Editing a nanobody against the sulfurtransferase subunit TusB

The surface this nanobody covers combines a hydrophobic helical face, neighbouring beta strands and the loops around them. It belongs to TusB, a sulfurtransferase complex subunit from Candidatus Methylospira mobilis. Every structure and outcome described here comes from computation, and none has been checked at the bench.

Target sequence: MSTLHLLSQPQALEACLSRAEEGDVVLILGAGALVCRHPEKCATRINLQWRVMRDALEMHGITEARLPHSLQCIDYAAFVDLAAAASRCLSWF

Starting nanobody: QVQLQESGGGLVQPGGSLRLSCAASGSTFNIVLVGWYRQPPGKQREWVATIIINGRKIYADSVKGRFAISRDNAKNTVYLQMNDLKPEDTAVYYCNAINPWSDSWGQGTQVTVSS

Residues are numbered sequentially along each chain, not by an antibody scheme. At the start, the binder's CDR1 and CDR2 loops lie against the target's helical stretch from Tyr76 to Ala84. Framework residues cover the target from Arg88 to Phe93, while CDR3 reaches Leu6, Ser8, Asp55 and Met59. Each step edits the best design so far and is compared with it.

The first step changes valine 32 to isoleucine in CDR1 and asparagine 99 to leucine in CDR3, and is expected to hurt. Val32 sits against the target's Tyr76, Phe79 and Val80, while Asn99 only grazes Leu29 and Phe79. The edited binder has no reliable modelled placement, so neither edit can be singled out.

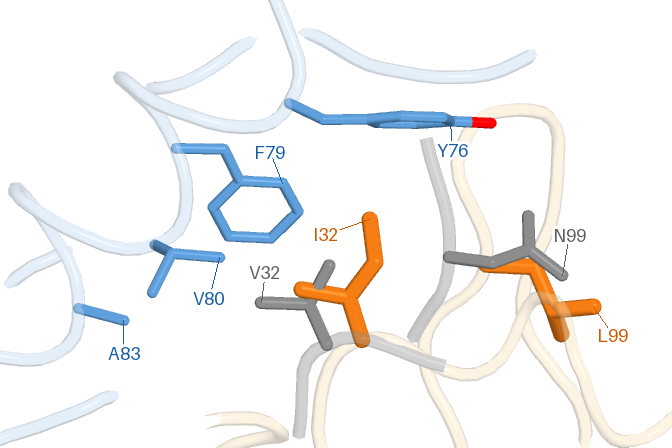
Valine 32 to isoleucine and asparagine 99 to leucine, with target Tyr76, Phe79 and Val80; in the close-ups, old side chains are gray, new ones orange and target residues blue. Dashes in these pictures mark polar contacts in a single prediction; the text counts only contacts that most of the models share.

Changing aspartate 103 to tryptophan in CDR3 is predicted to diminish binding sharply. The aspartate hydrogen-bonds to the target's Ser8, and with tryptophan the complex becomes uncertain. The large ring may not fit there.

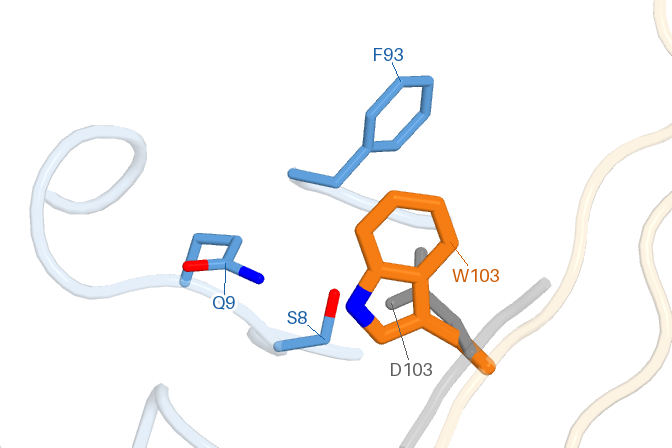
Aspartate 103 to tryptophan, with target Ser8, Gln9 and Phe93.

With isoleucine 52 to valine and arginine 56 to lysine, both in CDR2, the modelled interaction gets stronger. Valine keeps the contact with the target's Ala83. Lysine retains arginine's hydrogen bond to the Ala84 backbone but not the one to Ala86. Farther away, the binder's Trp101 gains a hydrogen bond to Asp55, so the smaller pair may let the whole binder settle differently. Both edits are carried forward.

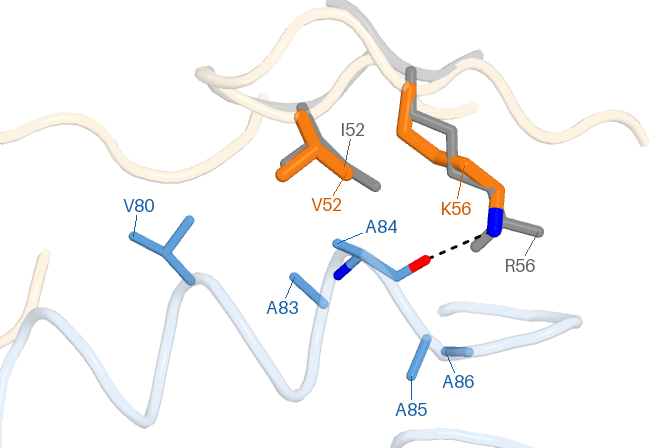
Isoleucine 52 to valine and arginine 56 to lysine, with target Ala83, Ala84 and Ala86.

Asparagine 99 to valine, in CDR3, is expected to hurt. Either side chain only brushes the target's Leu29 and Phe79, but the binder's Trp101 loses its bond to Asp55. Asparagine may matter mainly for the shape of the loop.

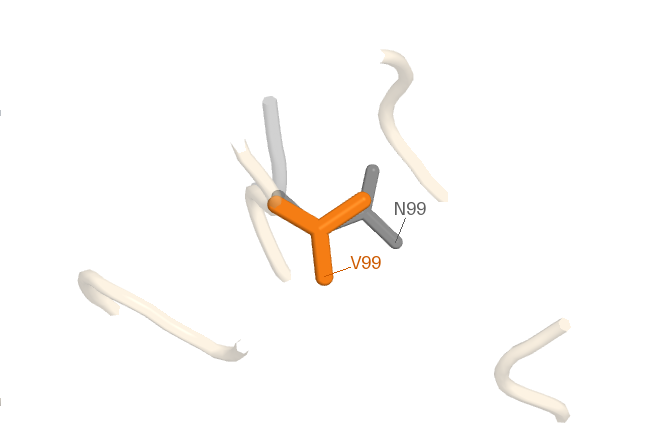
Asparagine 99 to valine, with no target residue near enough to draw.

Next come threonine 50 to tyrosine in CDR2 and proline 100 to tryptophan in CDR3, and the modelled interaction gets much weaker. Thr50 rests on the target's Cys89, and Pro100 on Met53, Asp55 and Tyr76. No dependable arrangement emerges afterwards, and either aromatic ring could be crowding the interface.

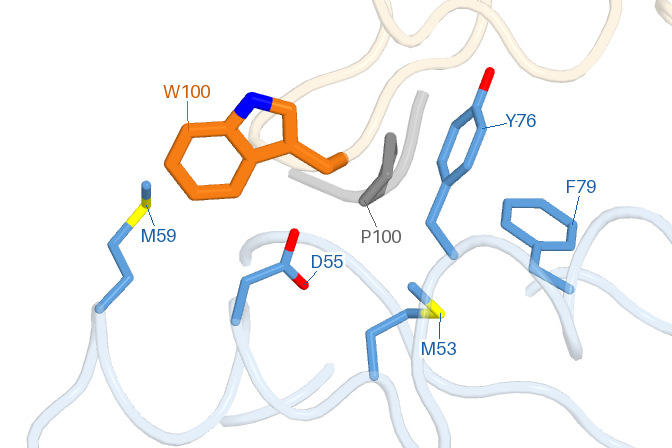
Proline 100 to tryptophan, with target Met53, Asp55 and Tyr76.

Asparagine 54 to threonine in CDR2, together with tryptophan 101 to tyrosine in CDR3, is predicted to boost binding. Thr54 lies lightly beside the target's Val80 and Ala84. Tyrosine keeps tryptophan's hydrogen bond to Asp55 and its contact with Met59, as suits another ring with a hydrogen-bond donor, though a backbone bond to Gly30 disappears. These contacts do not clearly explain the gain. Both edits are kept.

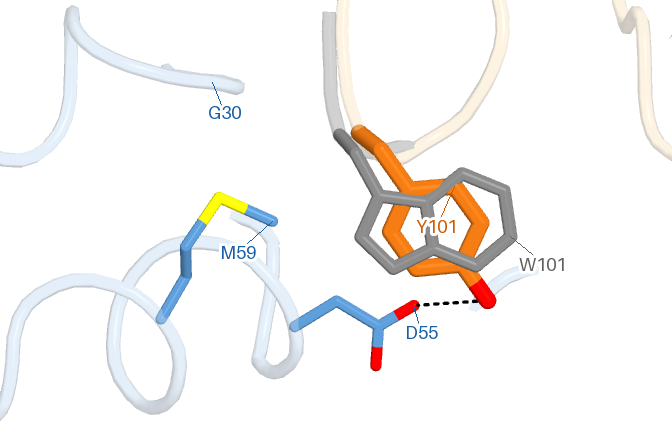
Tryptophan 101 to tyrosine, with target Gly30, Asp55 and Met59.

Pairing leucine 33 to lysine in CDR1 with tyrosine 101 to isoleucine is expected to hurt badly. The binder's position becomes unclear. Lysine would put a charge against the target's hydrophobic Leu6, and isoleucine cannot donate a side-chain hydrogen bond to Asp55, so either could be responsible.

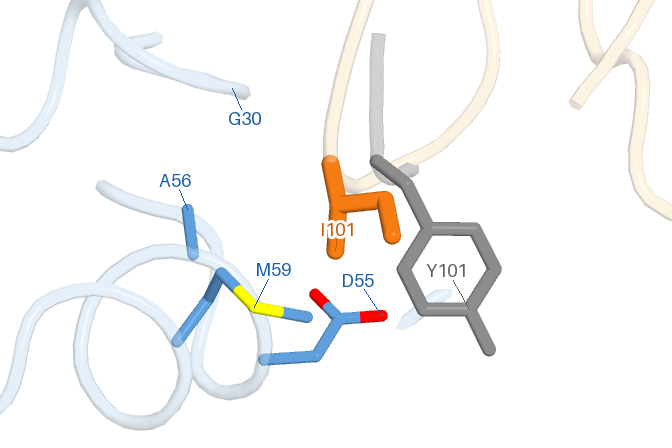
Tyrosine 101 to isoleucine, with target Asp55 and Met59.

After proline 100 to glycine and serine 102 to asparagine, both in CDR3, the modelled interaction gets weaker. Proline's close fit against the target's Met53 and Tyr76 gives way to glancing contacts, while position 102 stays peripheral. The binder's Tyr101 gains a backbone bond to Gly30, but losing proline's surface and rigidity may outweigh it.

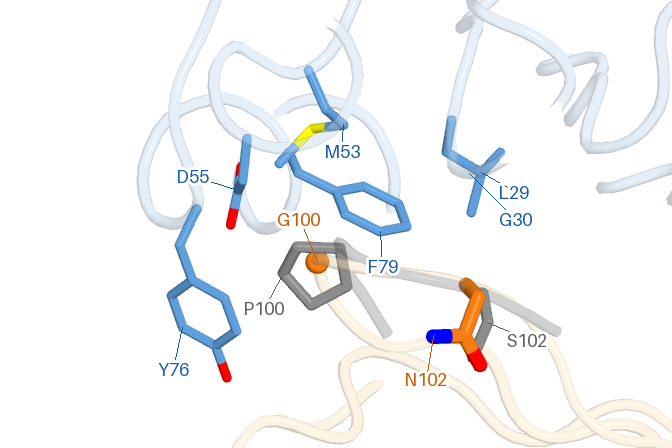
Proline 100 to glycine and serine 102 to asparagine, with target Leu29, Met53 and Tyr76.

Isoleucine 58 to proline in CDR2, combined with aspartate 103 to glycine, is predicted to diminish binding greatly. Proline still meets the target's Ser87, but glycine gives up the hydrogen bond to Ser8. The binder also loses contacts with Cys89, Phe93 and Met59, suggesting that these changes in backbone flexibility disturb a wide area.

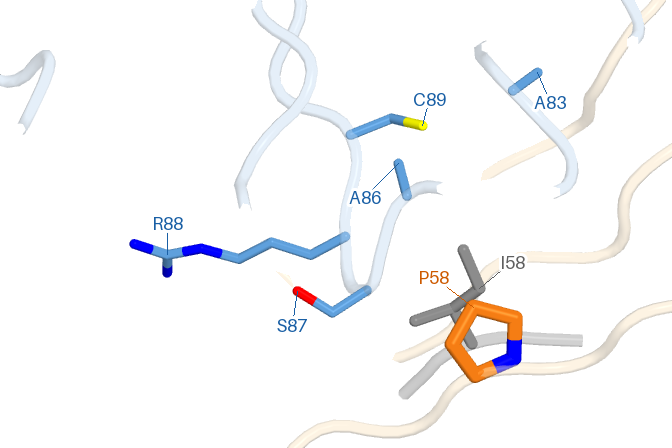
Isoleucine 58 to proline, with target Ser87, Arg88 and Cys89.

Trimming isoleucine 53 to valine in CDR2 leaves predicted binding about the same. Both rest against the target's Val80, so the extra carbon seems dispensable. The best design so far retains isoleucine.

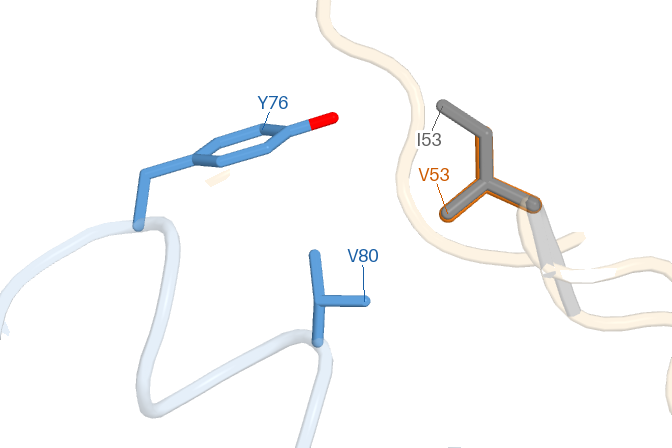
Isoleucine 53 to valine, with target Tyr76 and Val80.

Aspartate 103 to arginine makes the modelled interaction far weaker. In place of a complex with a hydrogen bond to the target's Ser8, there is no trustworthy placement. Arginine reverses the charge, but the similar result with tryptophan points to bulk as a shared problem.

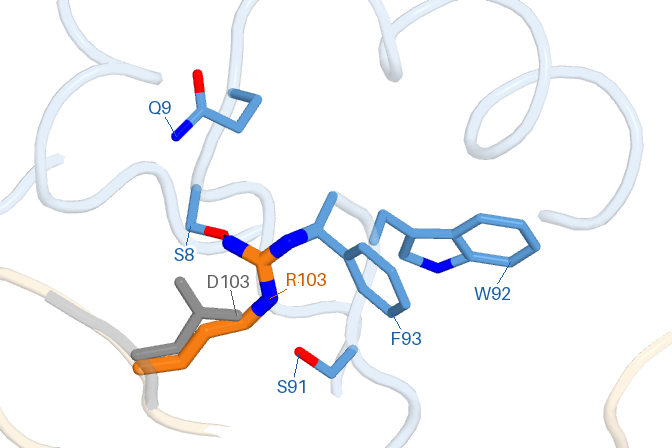
Aspartate 103 to arginine, with target Ser8, Ser91 and Phe93.

Leucine 33 to phenylalanine, made with lysine 56 to valine, is expected to hurt considerably. The way the chains meet is left unresolved. Phenylalanine may crowd the target's Leu6, while valine has no amine for the backbone bonds that Lys56 now makes to both Ala84 and Ala86.

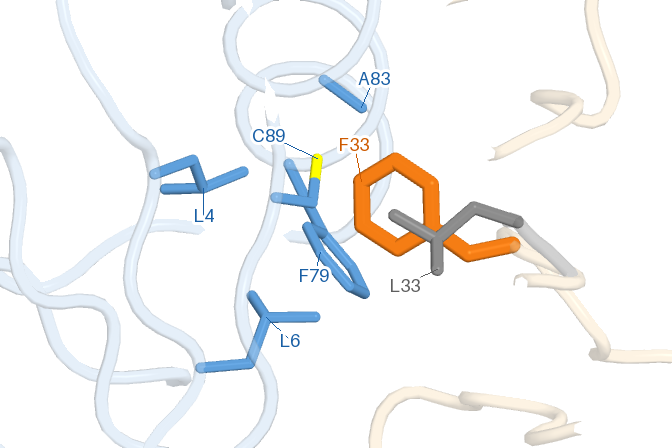
Leucine 33 to phenylalanine, with target Leu6, Phe79 and Cys89.

Serine 102 to arginine is expected to make no real difference. Each only skims the target's Leu29, so there appears to be room here but little to gain. Serine stays.

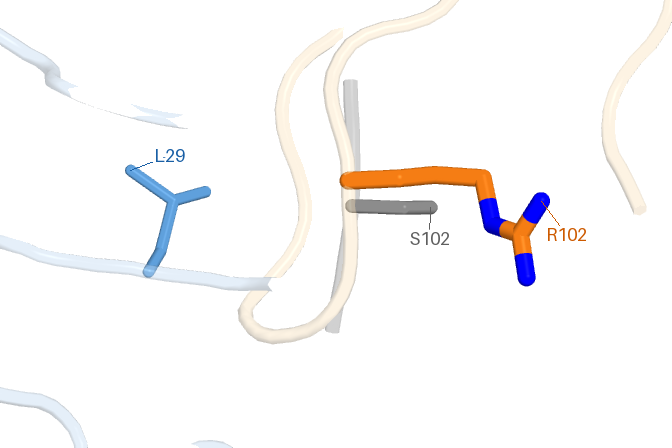
Serine 102 to arginine, with target Leu29.

When valine 52 to leucine accompanies lysine 56 to phenylalanine, the modelled interaction gets much weaker. No convincing complex results. Leucine may fit poorly against the target's Ala83, and phenylalanine cannot replace lysine's hydrogen bonds.

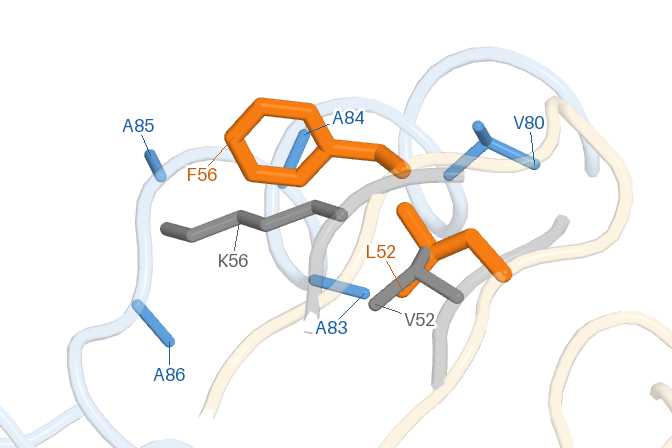
Valine 52 to leucine and lysine 56 to phenylalanine, with target Ala83, Ala84 and Ala86.

Lysine 56 to valine, now with asparagine 99 to phenylalanine, is predicted to diminish binding steeply. Valine still touches the target's Ala84, but the backbone bonds to Ala84 and Ala86 vanish. Those exposed carbonyls, near the end of a helix, are natural partners for a positive side chain. Phe99 adds no close contact and may contribute too, since valine there is also unfavourable.

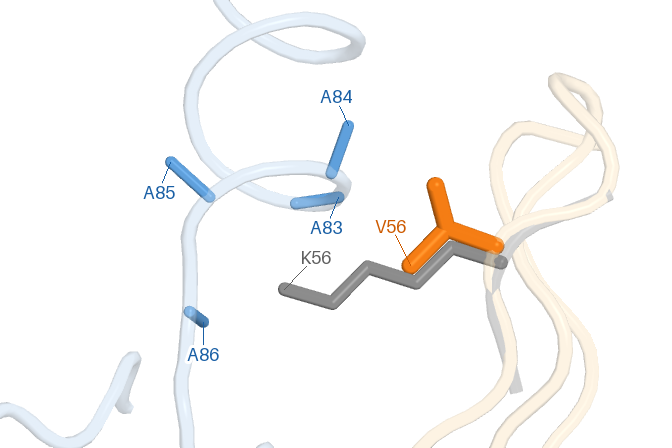
Lysine 56 to valine, with target Ala84 and Ala86.

Valine 52 to proline plus serine 102 to tyrosine is expected to hurt severely. Valine's contact with the target's Ala83 and serine's slight one with Leu29 give way to an uncertain complex. Because position 102 accepts arginine, distortion of CDR2 by proline is the likelier cause, though it is not isolated.

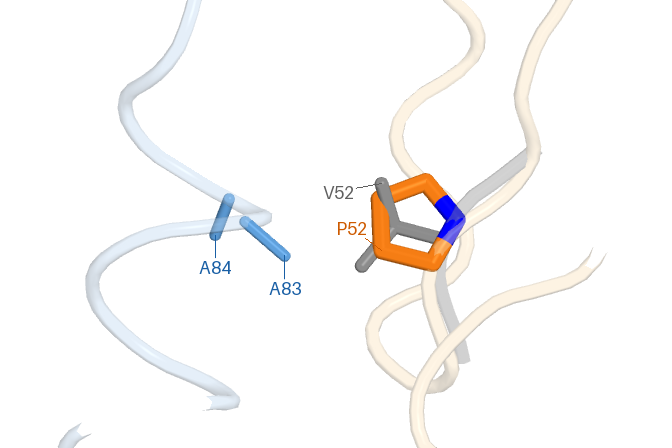
Valine 52 to proline, with target Ala83 and Ala84.

Changing isoleucine 58 to glutamine is predicted to boost binding. Isoleucine merely leans on the target's Ser87. Glutamine keeps that contact, reaches Arg88 and hydrogen-bonds to the backbone of Ala83, Ala86 and Cys89. Its amide can both donate and accept, which probably suits this exposed backbone enough to offset the binder's Tyr37 and Thr50 losing their contacts with Cys89. The edit is carried forward.

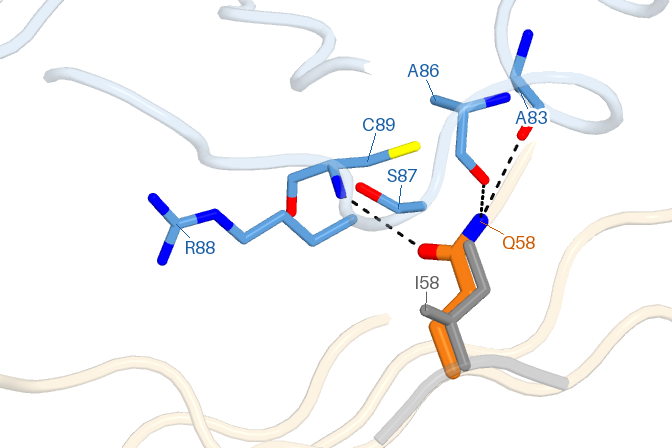
Isoleucine 58 to glutamine, with target Ala83, Ala86, Ser87 and Cys89.

With isoleucine 98 to valine and aspartate 103 to alanine, both in CDR3, the modelled interaction gets stronger. Valine still sits against the target's Leu6 and Phe79. Alanine gives up the hydrogen bond to Ser8, and the binder's Tyr37 loses one to Ser91, so the contacts do not explain the gain. Smaller side chains may simply fit more comfortably. Both edits are kept.

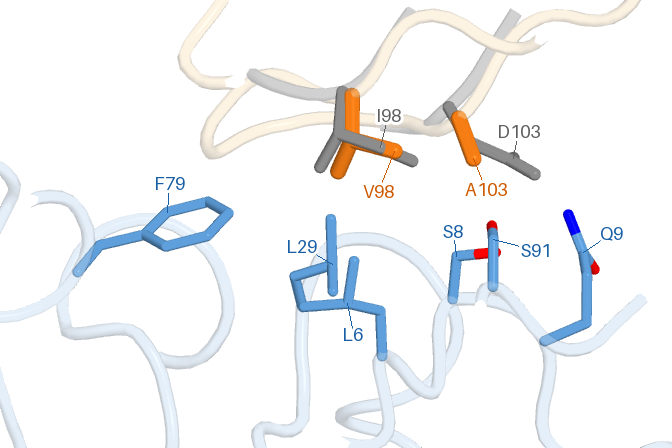
Isoleucine 98 to valine and aspartate 103 to alanine, with target Leu6, Ser8 and Phe79.

Valine 52 to glycine, alongside lysine 56 to arginine, is predicted to diminish binding markedly. Glycine abandons valine's contacts with the target's Ala83 and Ala84, and the binder's Gln58 loses its bond to Ala83. Arginine preserves lysine's backbone bonds, which suggests that the gap at position 52 is the larger problem.

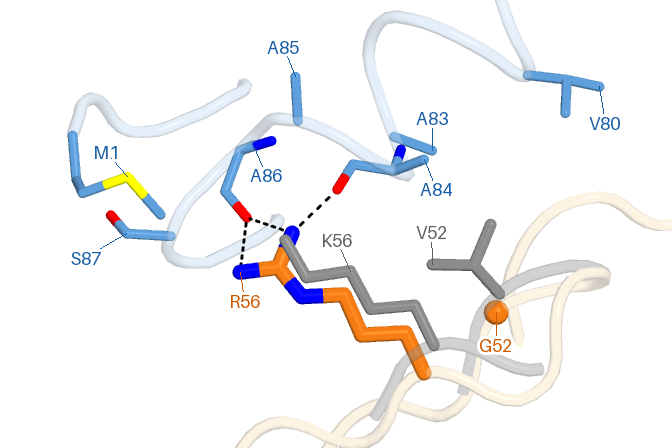
Valine 52 to glycine and lysine 56 to arginine, with target Ala83, Ala84 and Ala86.

The best design overall carries Val52, Thr54, Lys56, Gln58, Val98, Tyr101 and Ala103. Its modelled interaction is far stronger than that of the starting nanobody, and its interface is predicted with confidence.

Final nanobody: QVQLQESGGGLVQPGGSLRLSCAASGSTFNIVLVGWYRQPPGKQREWVATIVITGKKQYADSVKGRFAISRDNAKNTVYLQMNDLKPEDTAVYYCNAVNPYSASWGQGTQVTVSS

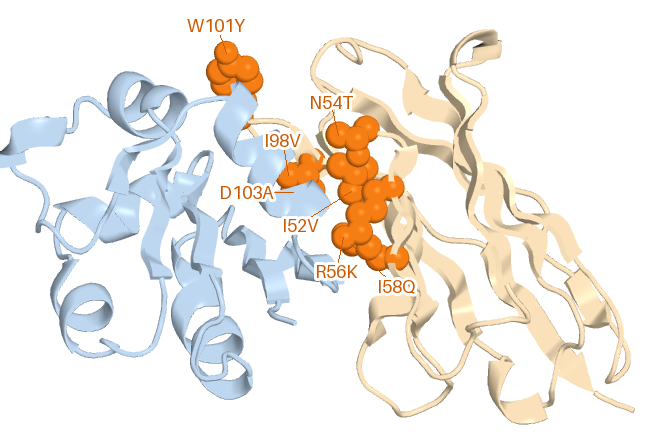
The final complex, with the target pale blue, the binder pale orange and side chains that differ from the start as orange spheres.

On this target, the predictions favor modest hydrophobic side chains at the centre of the interface. The binder's Val32, Leu33, Val52, Val98 and isoleucine or valine at 53 cover the target's Leu6, Tyr76, Phe79, Val80, Ala83 and Ala84, while Pro100 meets Met53 and Tyr76. The target's backbone around Ala83 to Ala86 calls for hydrogen-bond donors, supplied by glutamine at binder position 58 and a positive residue at 56. A polar aromatic at 101 suits the target's Asp55 and Met59. The binder's Tyr37, Arg45, Trp47, Asn96 and Trp105 hold the stretch from Arg88 to Phe93, though none is varied here.

The predictions also favor keeping asparagine at binder position 99 and a small residue at 103, where tryptophan and arginine each fare poorly. Hydrophobic replacements at 56, leucine, glycine or proline at 52, and departures from Leu33 or Pro100 look best avoided, although that evidence comes from paired edits.